Client: A leucine near the start of the regulatory protein ArsR sits between helices of my minibinder. What does the site around it want?

Target: MQSALTLLSALAEPTRLAAVRLLWDGHEHCVCELVRVLGVTQSRMSRHMAVLKQAGVVVDRRDAQWVRYRRNPELPAEQATIINAVLTTLDASSNRRAA

Starting binder: GKKERKMIKRIAAFNKSGKGLMKDVYEFVIEELEKNIDKMSDEGKKEAKKSIKKLRKIIAKEGVKTPKDFRKALKKIEKEEAKEQ

Modelled complex:
């Protein structure tokens, strides 16, 4: 039972927003890759991913000693709309600067 | 890889610019919710209407200007909702 405010709060942090942007490529990413790419400690990355998981934004899968994350494939339509809207504004902001 | 590094730089620049999740982002979220509400389930419509109402309240607050201000306002409203449940 995730509200828009819960989702937006989860996305309102730069590291979490970056993780969501990366995961919206539709692929699984291990926590180690997220740590390396985003430049945070493993403990901080794990805490951020727990926040995203609790908010229903991502799901995890254990693969032996590794944890892999991907976007939640069962997002309700209103939640998907919210997340996609946020990512669209991020992408649009980048295009304005690139021009 | 190279695509990931470019994406991270875009996100960092976006957040540094002070344009993170603030008023214009929340206004766009409201707009997209309103555009899609007829396609949602009855439960989804209820949640979307609640969300729109609360987002409009946050956007209307004086003195909420930075992404940090919006994060604080969101957390405050979430805590108030949790108490009411």
């Amino acid at each position: 039972m995730q509200s828009a405010l819960t989702l937006l709060s989860a996305l309102a942090e730069p590291t979490r927003l970056a993780a969501v942007r990366l995961l919206w490529d539709g692929h699984e990413h291990c926590v180690c890759e997220l740590v390396r790419v985003l430049g945070v400690t493993q403990s901080r990355m794990s805490r951020h991913m727990a926040v995203l998981k609790q908010a229903g934004v991502v799901v995890d899968r254990r693969d032996a000693q590794w944890v892999r994350y991907r976007r939640n494939p069962e997002l309700p339509a209103e939640q998907a709309t919210i997340i996609n809207a946020v990512l669209t504004t991020l992408d649009a902001s980048s295009n304005r600067r690139a021009a | 890889g190279k695509k990931e590094r470019k994406m991270i730089k875009r996100i960092a620049a976006f957040n540094k610019s002070g344009k993170g999740l603030m008023k214009d982002v929340y206004e766009f979220v409201i707009e997209e919710l309103e555009k899609n509400i007829d396609k949602m389930s009855d439960e989804g419509k209820k949640e979307a209407k609640k969300s729109i109402k609360k987002l409009r309240k946050i956007i209307a607050k004086e003195g909420v200007k930075t992404p940090k201000d919006f994060r604080k306002a969101l957390k405050k409203i979430e805590k108030e909702e949790a108490k009411e449940q």

Consultant: That is the target's Leu5. Every structure and outcome here comes from a prediction model, with nothing measured in a lab.

Client: In the binder, is proline in place of Glu32, with tyrosine in place of Leu74 and aspartate in place of Glu81, likely to strengthen binding?

Consultant: No, it probably weakens it greatly. Glu32 lay against target Ala85, and Leu74 against target Leu5 and Leu8. The mutant has no reliable placement; proline may disrupt helix 2.

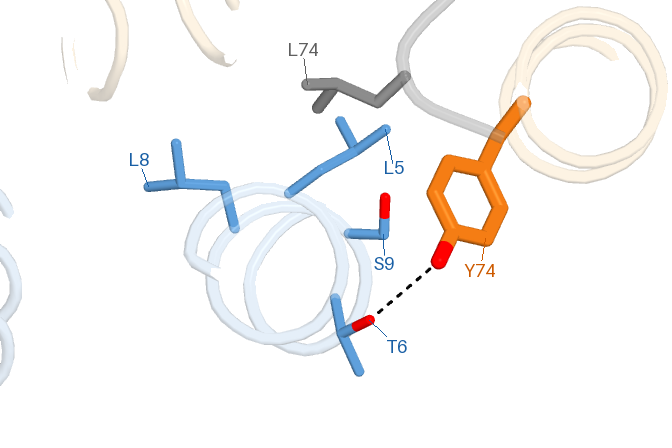
Tyrosine (orange) in place of Leu74 (gray), with target Leu5 and Leu8 (blue). Throughout, dashed lines are the polar contacts of just the one model drawn; the text counts only contacts that most of the models share.

Client: True or false: arginine in place of Met7, with leucine in place of Glu78, loosens binding.

Consultant: False; predicted binding is far tighter, making this the running best. Met7 rested on target Arg21 and Leu22; arginine hydrogen-bonds to their backbone and forms a salt bridge with target Asp25. Leu78 trades hydrogen bonds to target Thr6 and Ser9 for nonpolar contact with Leu5. Either mutation could drive the gain.

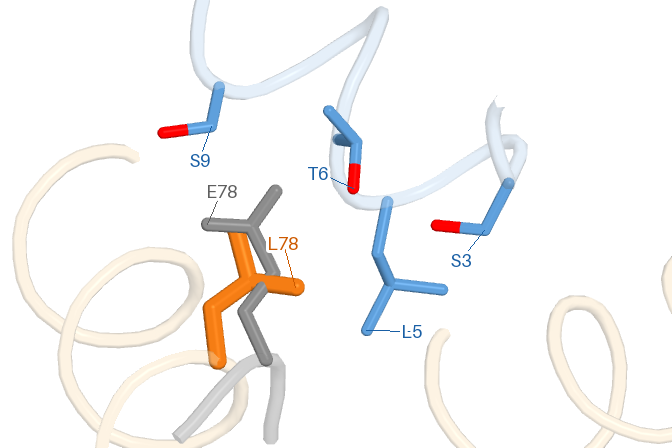
Leucine in place of Glu78, with target Leu5 and Thr6.

Client: Building on that, do glutamine in place of Arg7, threonine in place of Arg10 and glutamate in place of Arg71 improve binding?

Consultant: No, predicted binding is far worse. The binder shifts, losing Arg7's salt bridge and hydrogen bonds, and Arg71's contact with target Ala12 and Glu13.

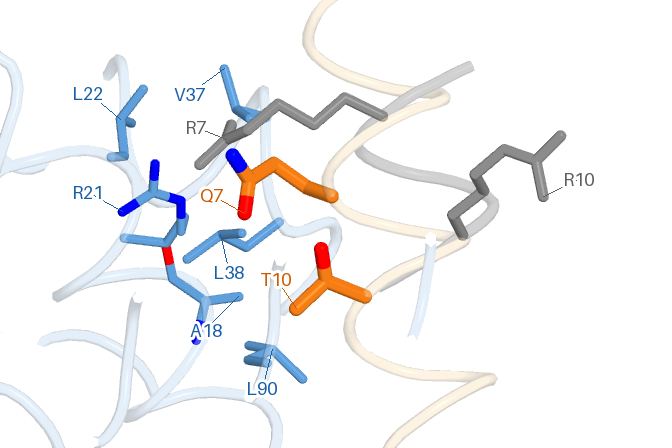
Glutamine and threonine in place of Arg7 and Arg10, with target Arg21 and Leu90.

Client: Is arginine in place of Tyr26, with tryptophan in place of Phe28, likely to strengthen binding?

Consultant: No, it probably weakens it sharply. The original rings covered target Leu8 and Ala85, where charge or extra bulk may fit poorly. No dependable arrangement emerges.

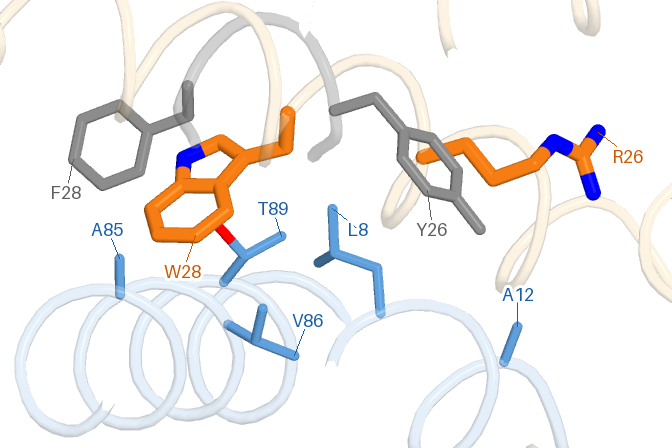
Arginine and tryptophan in place of Tyr26 and Phe28, with target Leu8 and Ala85.

Client: True or false: glutamine in place of Phe14, with lysine in place of Leu78, loosens binding.

Consultant: True, by a wide predicted margin. Position 14 leaves target Leu90, and position 78 keeps target Thr6 but loses Leu5. Those leucines seem to want nonpolar partners.

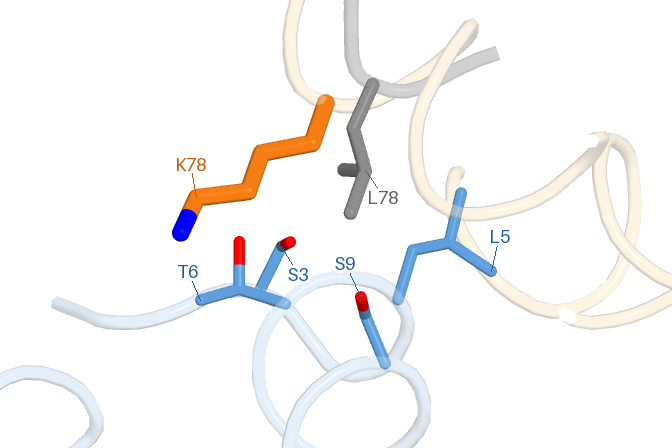
Lysine in place of Leu78, with target Leu5 and Thr6.

Client: Do alanine in place of Pro67, arginine in place of Leu74 and glutamate in place of Leu78 improve binding?

Consultant: No, modelled binding falls steeply. In a shifted complex, Arg74 keeps target Leu5 but loses Leu8 and Ser9, while Glu78 finds no lasting partner. Charge probably suits this patch poorly.

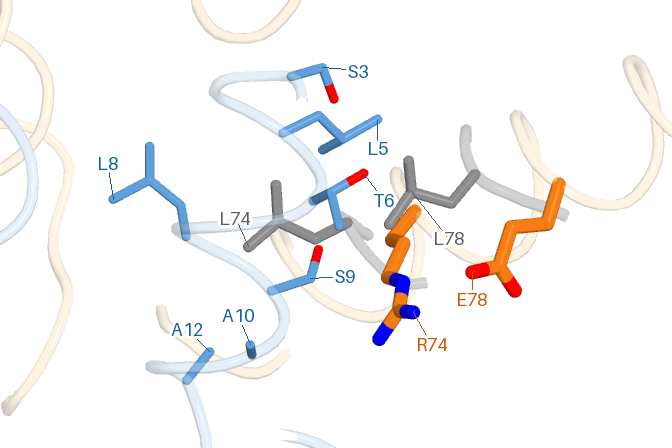
Arginine and glutamate in place of Leu74 and Leu78, with target Leu5 and Leu8.

Client: Is tyrosine in place of Ile11, with tryptophan in place of Phe14, likely to strengthen binding?

Consultant: No, it probably weakens it greatly. Position 11 loses target Ala18 and Leu22, and both new rings meet target Leu90. The binder moves, perhaps to accommodate their bulk.

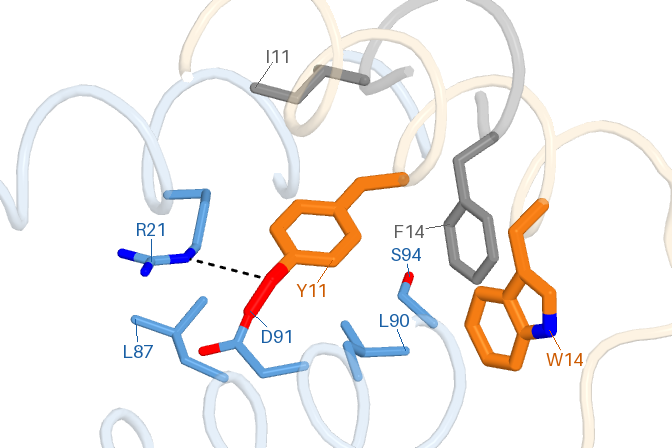
Tyrosine and tryptophan in place of Ile11 and Phe14, with target Arg21 and Leu90.

Client: True or false: methionine in place of Leu55, with lysine in place of Leu78, loosens binding.

Consultant: True; expected binding is far weaker. Both leucines touched target Leu5, but the mutant's placement is too uncertain to read new contacts.

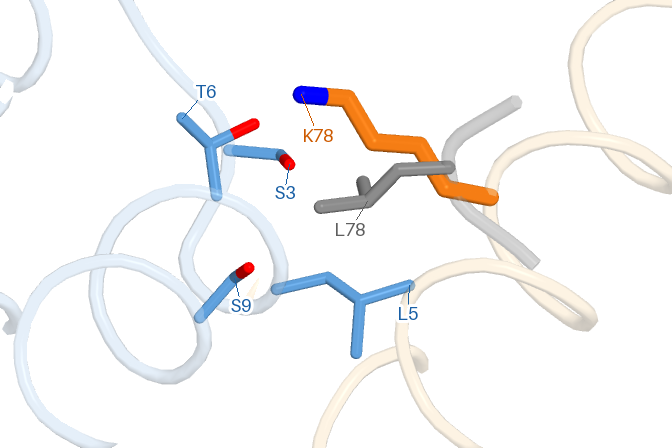
Lysine in place of Leu78, with target Leu5 and Ser9.

Client: Does tyrosine in place of Ile11, with glutamate in place of Gly44, improve binding?

Consultant: No, predicted binding is worse. Position 11 exchanges target Ala18, Arg21 and Leu22 for Leu17 and Leu90. Glu44's new hydrogen bond to the backbone of target Ala77 apparently cannot compensate.

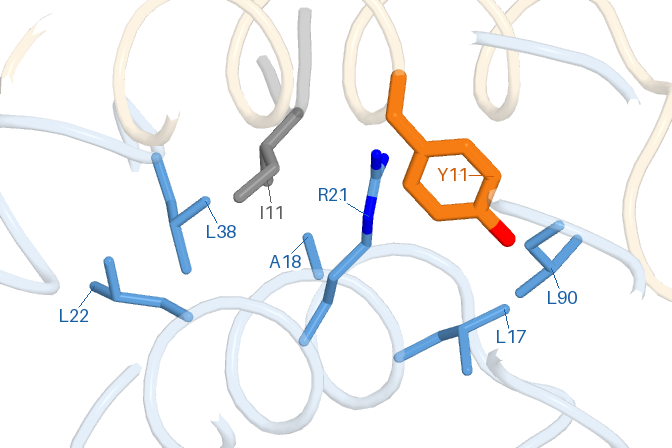
Tyrosine in place of Ile11, with target Leu17, Ala18 and Leu90.

Client: Are lysine in place of Arg10, serine in place of Met40 and tyrosine in place of Leu74 likely to strengthen binding?

Consultant: No, they probably weaken it severely, leaving no credible complex. Met40 touched target Glu78, and tyrosine may be too large for Leu74's seat on target Leu5 and Leu8.

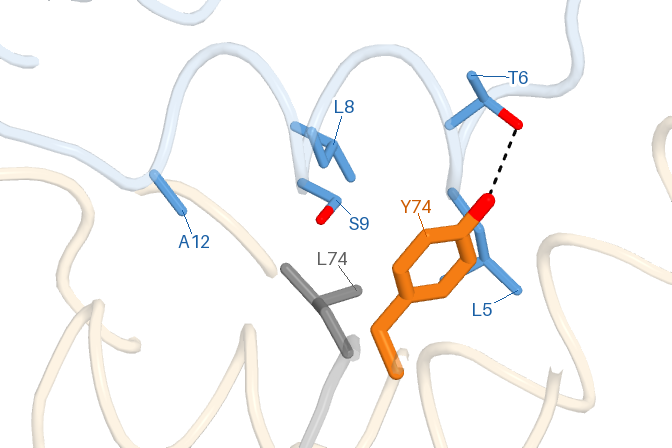
Tyrosine in place of Leu74, with target Leu5, Leu8 and Ser9.

Client: True or false: isoleucine in place of Phe28, with lysine in place of Leu74, loosens binding.

Consultant: True; computed binding is much weaker. Position 28 moves from target Ala85 to Val86 and Thr89. Lys74 hydrogen-bonds to target Ser9 but loses Leu8, plausibly a poor trade.

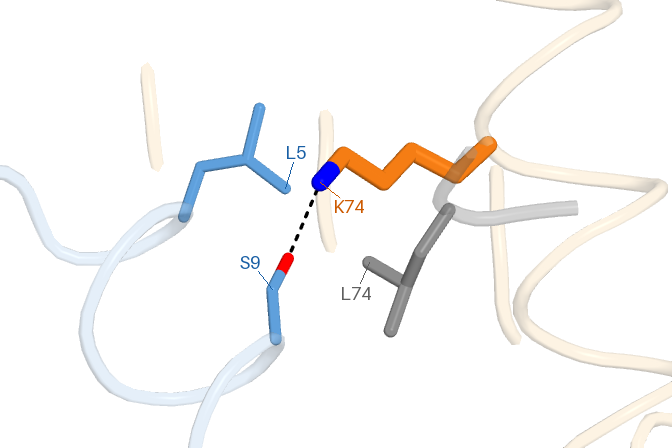
Lysine in place of Leu74, with target Leu5 and Ser9.

Client: Does tyrosine in place of Phe14, with valine in place of Leu33, improve binding?

Consultant: No, predicted binding is far worse. The originals met target Leu90 and Ile82. An added hydroxyl or shorter reach may spoil those nonpolar contacts, though no trustworthy structure shows how.

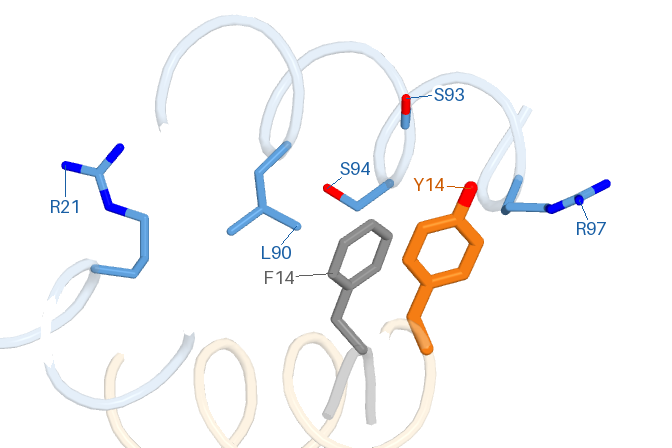
Tyrosine in place of Phe14, with target Leu90.

Client: Is valine in place of both Ile11 and Phe28 likely to strengthen binding?

Consultant: No, it probably weakens it greatly. The binder shifts, and although Val28 adds target Val86 and Thr89, Val11 loses target Ala18, Arg21 and Leu22. Valine may be too short there, as tyrosine seems too large.

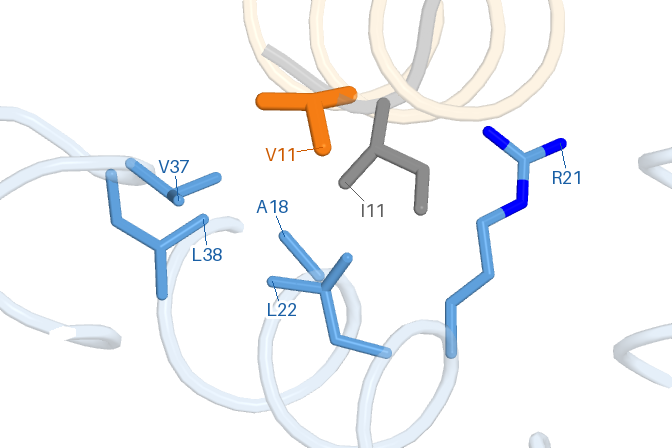
Valine in place of Ile11, with target Ala18, Arg21 and Leu22.

Client: True or false: histidine in place of Tyr26, with aspartate in place of Ser51, loosens binding.

Consultant: True; the predicted loss is large, with no clear docking. Tyr26 covered target Leu8, and Ser51 grazed target Ala4 and Leu5, where a charge may be unwelcome.

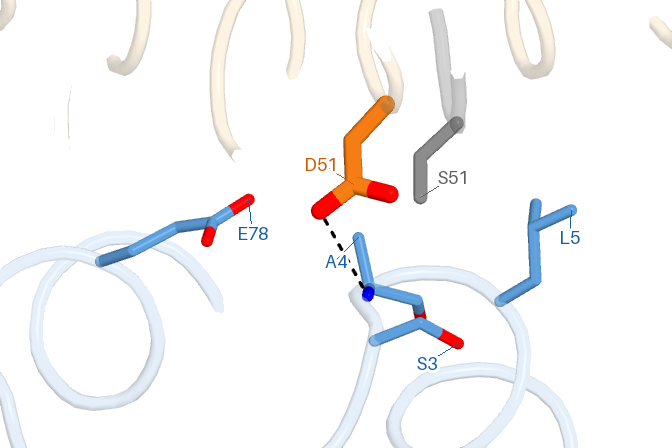
Aspartate in place of Ser51, with target Ala4 and Leu5.

Client: Does glutamate in place of Leu21, with lysine in place of Glu47, improve binding?

Consultant: No, modelled binding drops sharply. Leu21, in a loop, nestled among target Leu11, Ala12 and Leu17. Glutamate abandons them and the binder shifts, probably because burying charge is costly. Lys47 only brushes target Glu78.

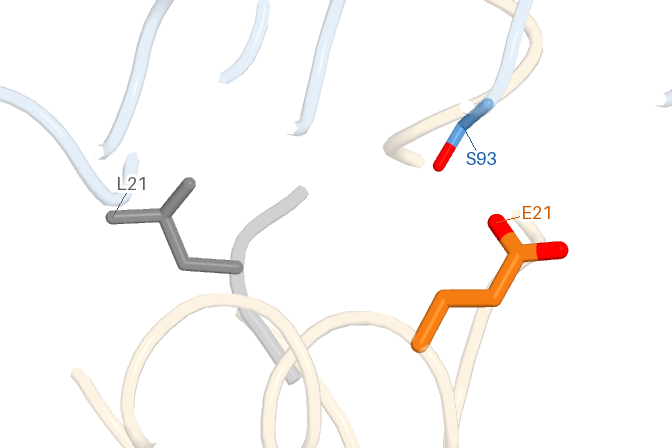
Glutamate in place of Leu21, with target Ser93.

Client: Are valine in place of Ala12, histidine in place of Phe28 and lysine in place of Glu47 likely to strengthen binding?

Consultant: Yes, likely, and all three join the running best. His28 keeps phenylalanine's contact with target Ala85, adding hydrogen bonds to that residue's backbone and to target Thr89. Val12 only skims target Val37 and Lys47 has no stable partner, so histidine is a plausible but unisolated cause.

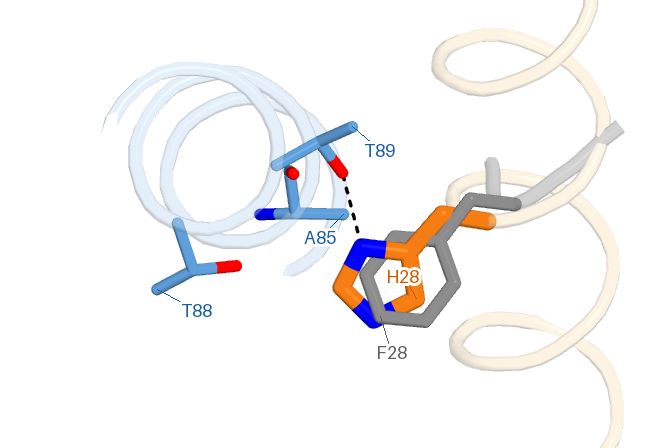
Histidine in place of Phe28, with target Ala85 and Thr89.

Client: True or false: with glutamate in place of Lys54 and valine in place of Ile58, the mutant binds less tightly than that running best.

Consultant: True, far less tightly in the prediction. Position 54 still meets target Leu5, which Val58 just grazes, so local contacts don't explain it. Farther away, helix 1 loses contacts with target Ala18 and Leu22.

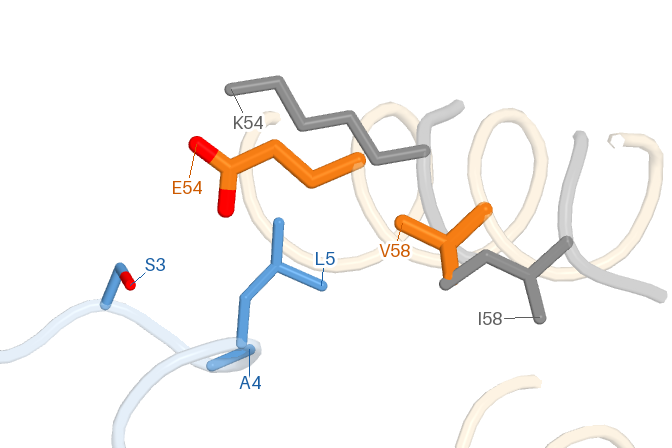
Glutamate and valine in place of Lys54 and Ile58, with target Leu5.

Client: Do methionine in place of Glu4, glutamate in place of Asn15 and alanine in place of Val29 improve binding?

Consultant: No, expected binding is far worse, with no convincing placement. Asn15 touched target Ala18, and Val29 spanned target Leu8 and Ile82, which alanine may be too small to do.

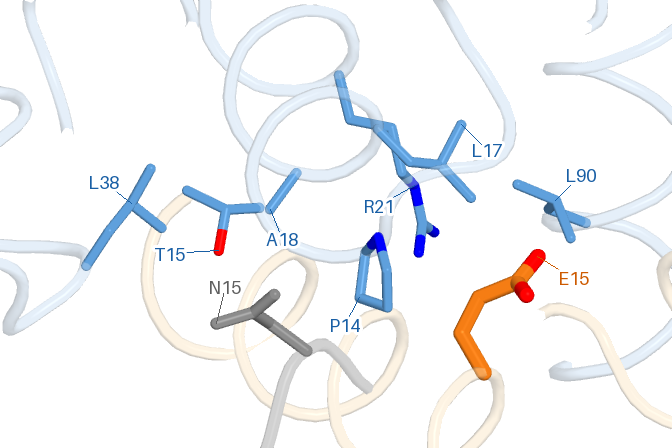
Glutamate in place of Asn15, with target Pro14 and Ala18.

Client: Are phenylalanine in place of Arg10, histidine in place of Tyr26 and leucine in place of Ile37 likely to strengthen binding?

Consultant: No, they probably weaken it greatly. Phe10 gains target Ser94, His26 keeps target Leu8, and position 37 stays off the interface. However, the binder shifts, and Arg7 loses its hydrogen bond to target Arg21.

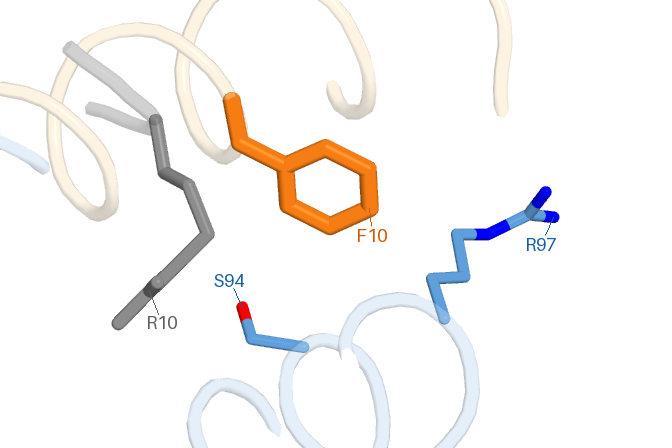
Phenylalanine in place of Arg10, with target Ser94 and Arg97.

Client: Which design is best overall?

Consultant: The one carrying Arg7, Val12, His28, Lys47 and Leu78, predicted to bind far better than the start: GKKERKRIKRIVAFNKSGKGLMKDVYEHVIEELEKNIDKMSDEGKKKAKKSIKKLRKIIAKEGVKTPKDFRKALKKILKEEAKEQ

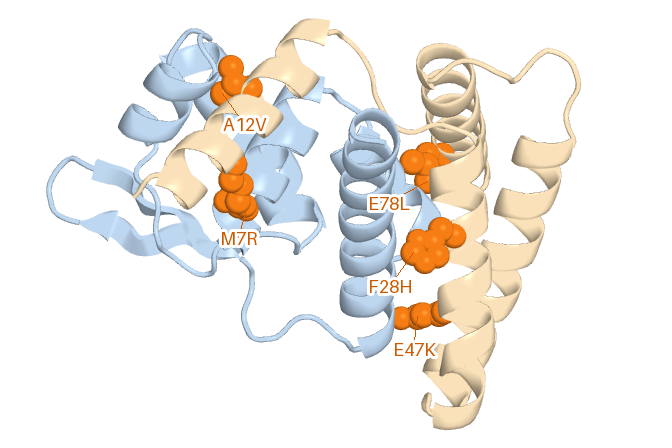
The final complex, with the target pale blue, the binder pale orange and changed side chains as orange spheres.

Client: So what does this target want?

Consultant: The predictions favor a closely fitted nonpolar core. Binder Leu55, Leu74 and Leu78 surround target Leu5; binder Tyr26 and Val29 cover target Leu8; and binder Leu21 sits among target Leu11, Ala12 and Leu17. Binder Ile11, Phe14 and Leu33 meet target Leu22, Leu90 and Ile82, respectively.

Around that core, they favor hydrogen bonders: arginine at binder position 7, reaching the backbone of target Arg21 beside Asp25, and histidine at 28, reaching target Ala85 and Thr89.

They disfavor charge at binder positions 21, 74 and 78, tyrosine at 74, resizing Ile11, and polar or larger replacements for Phe14. Because the mutations come in groups, each single-position preference remains an inference.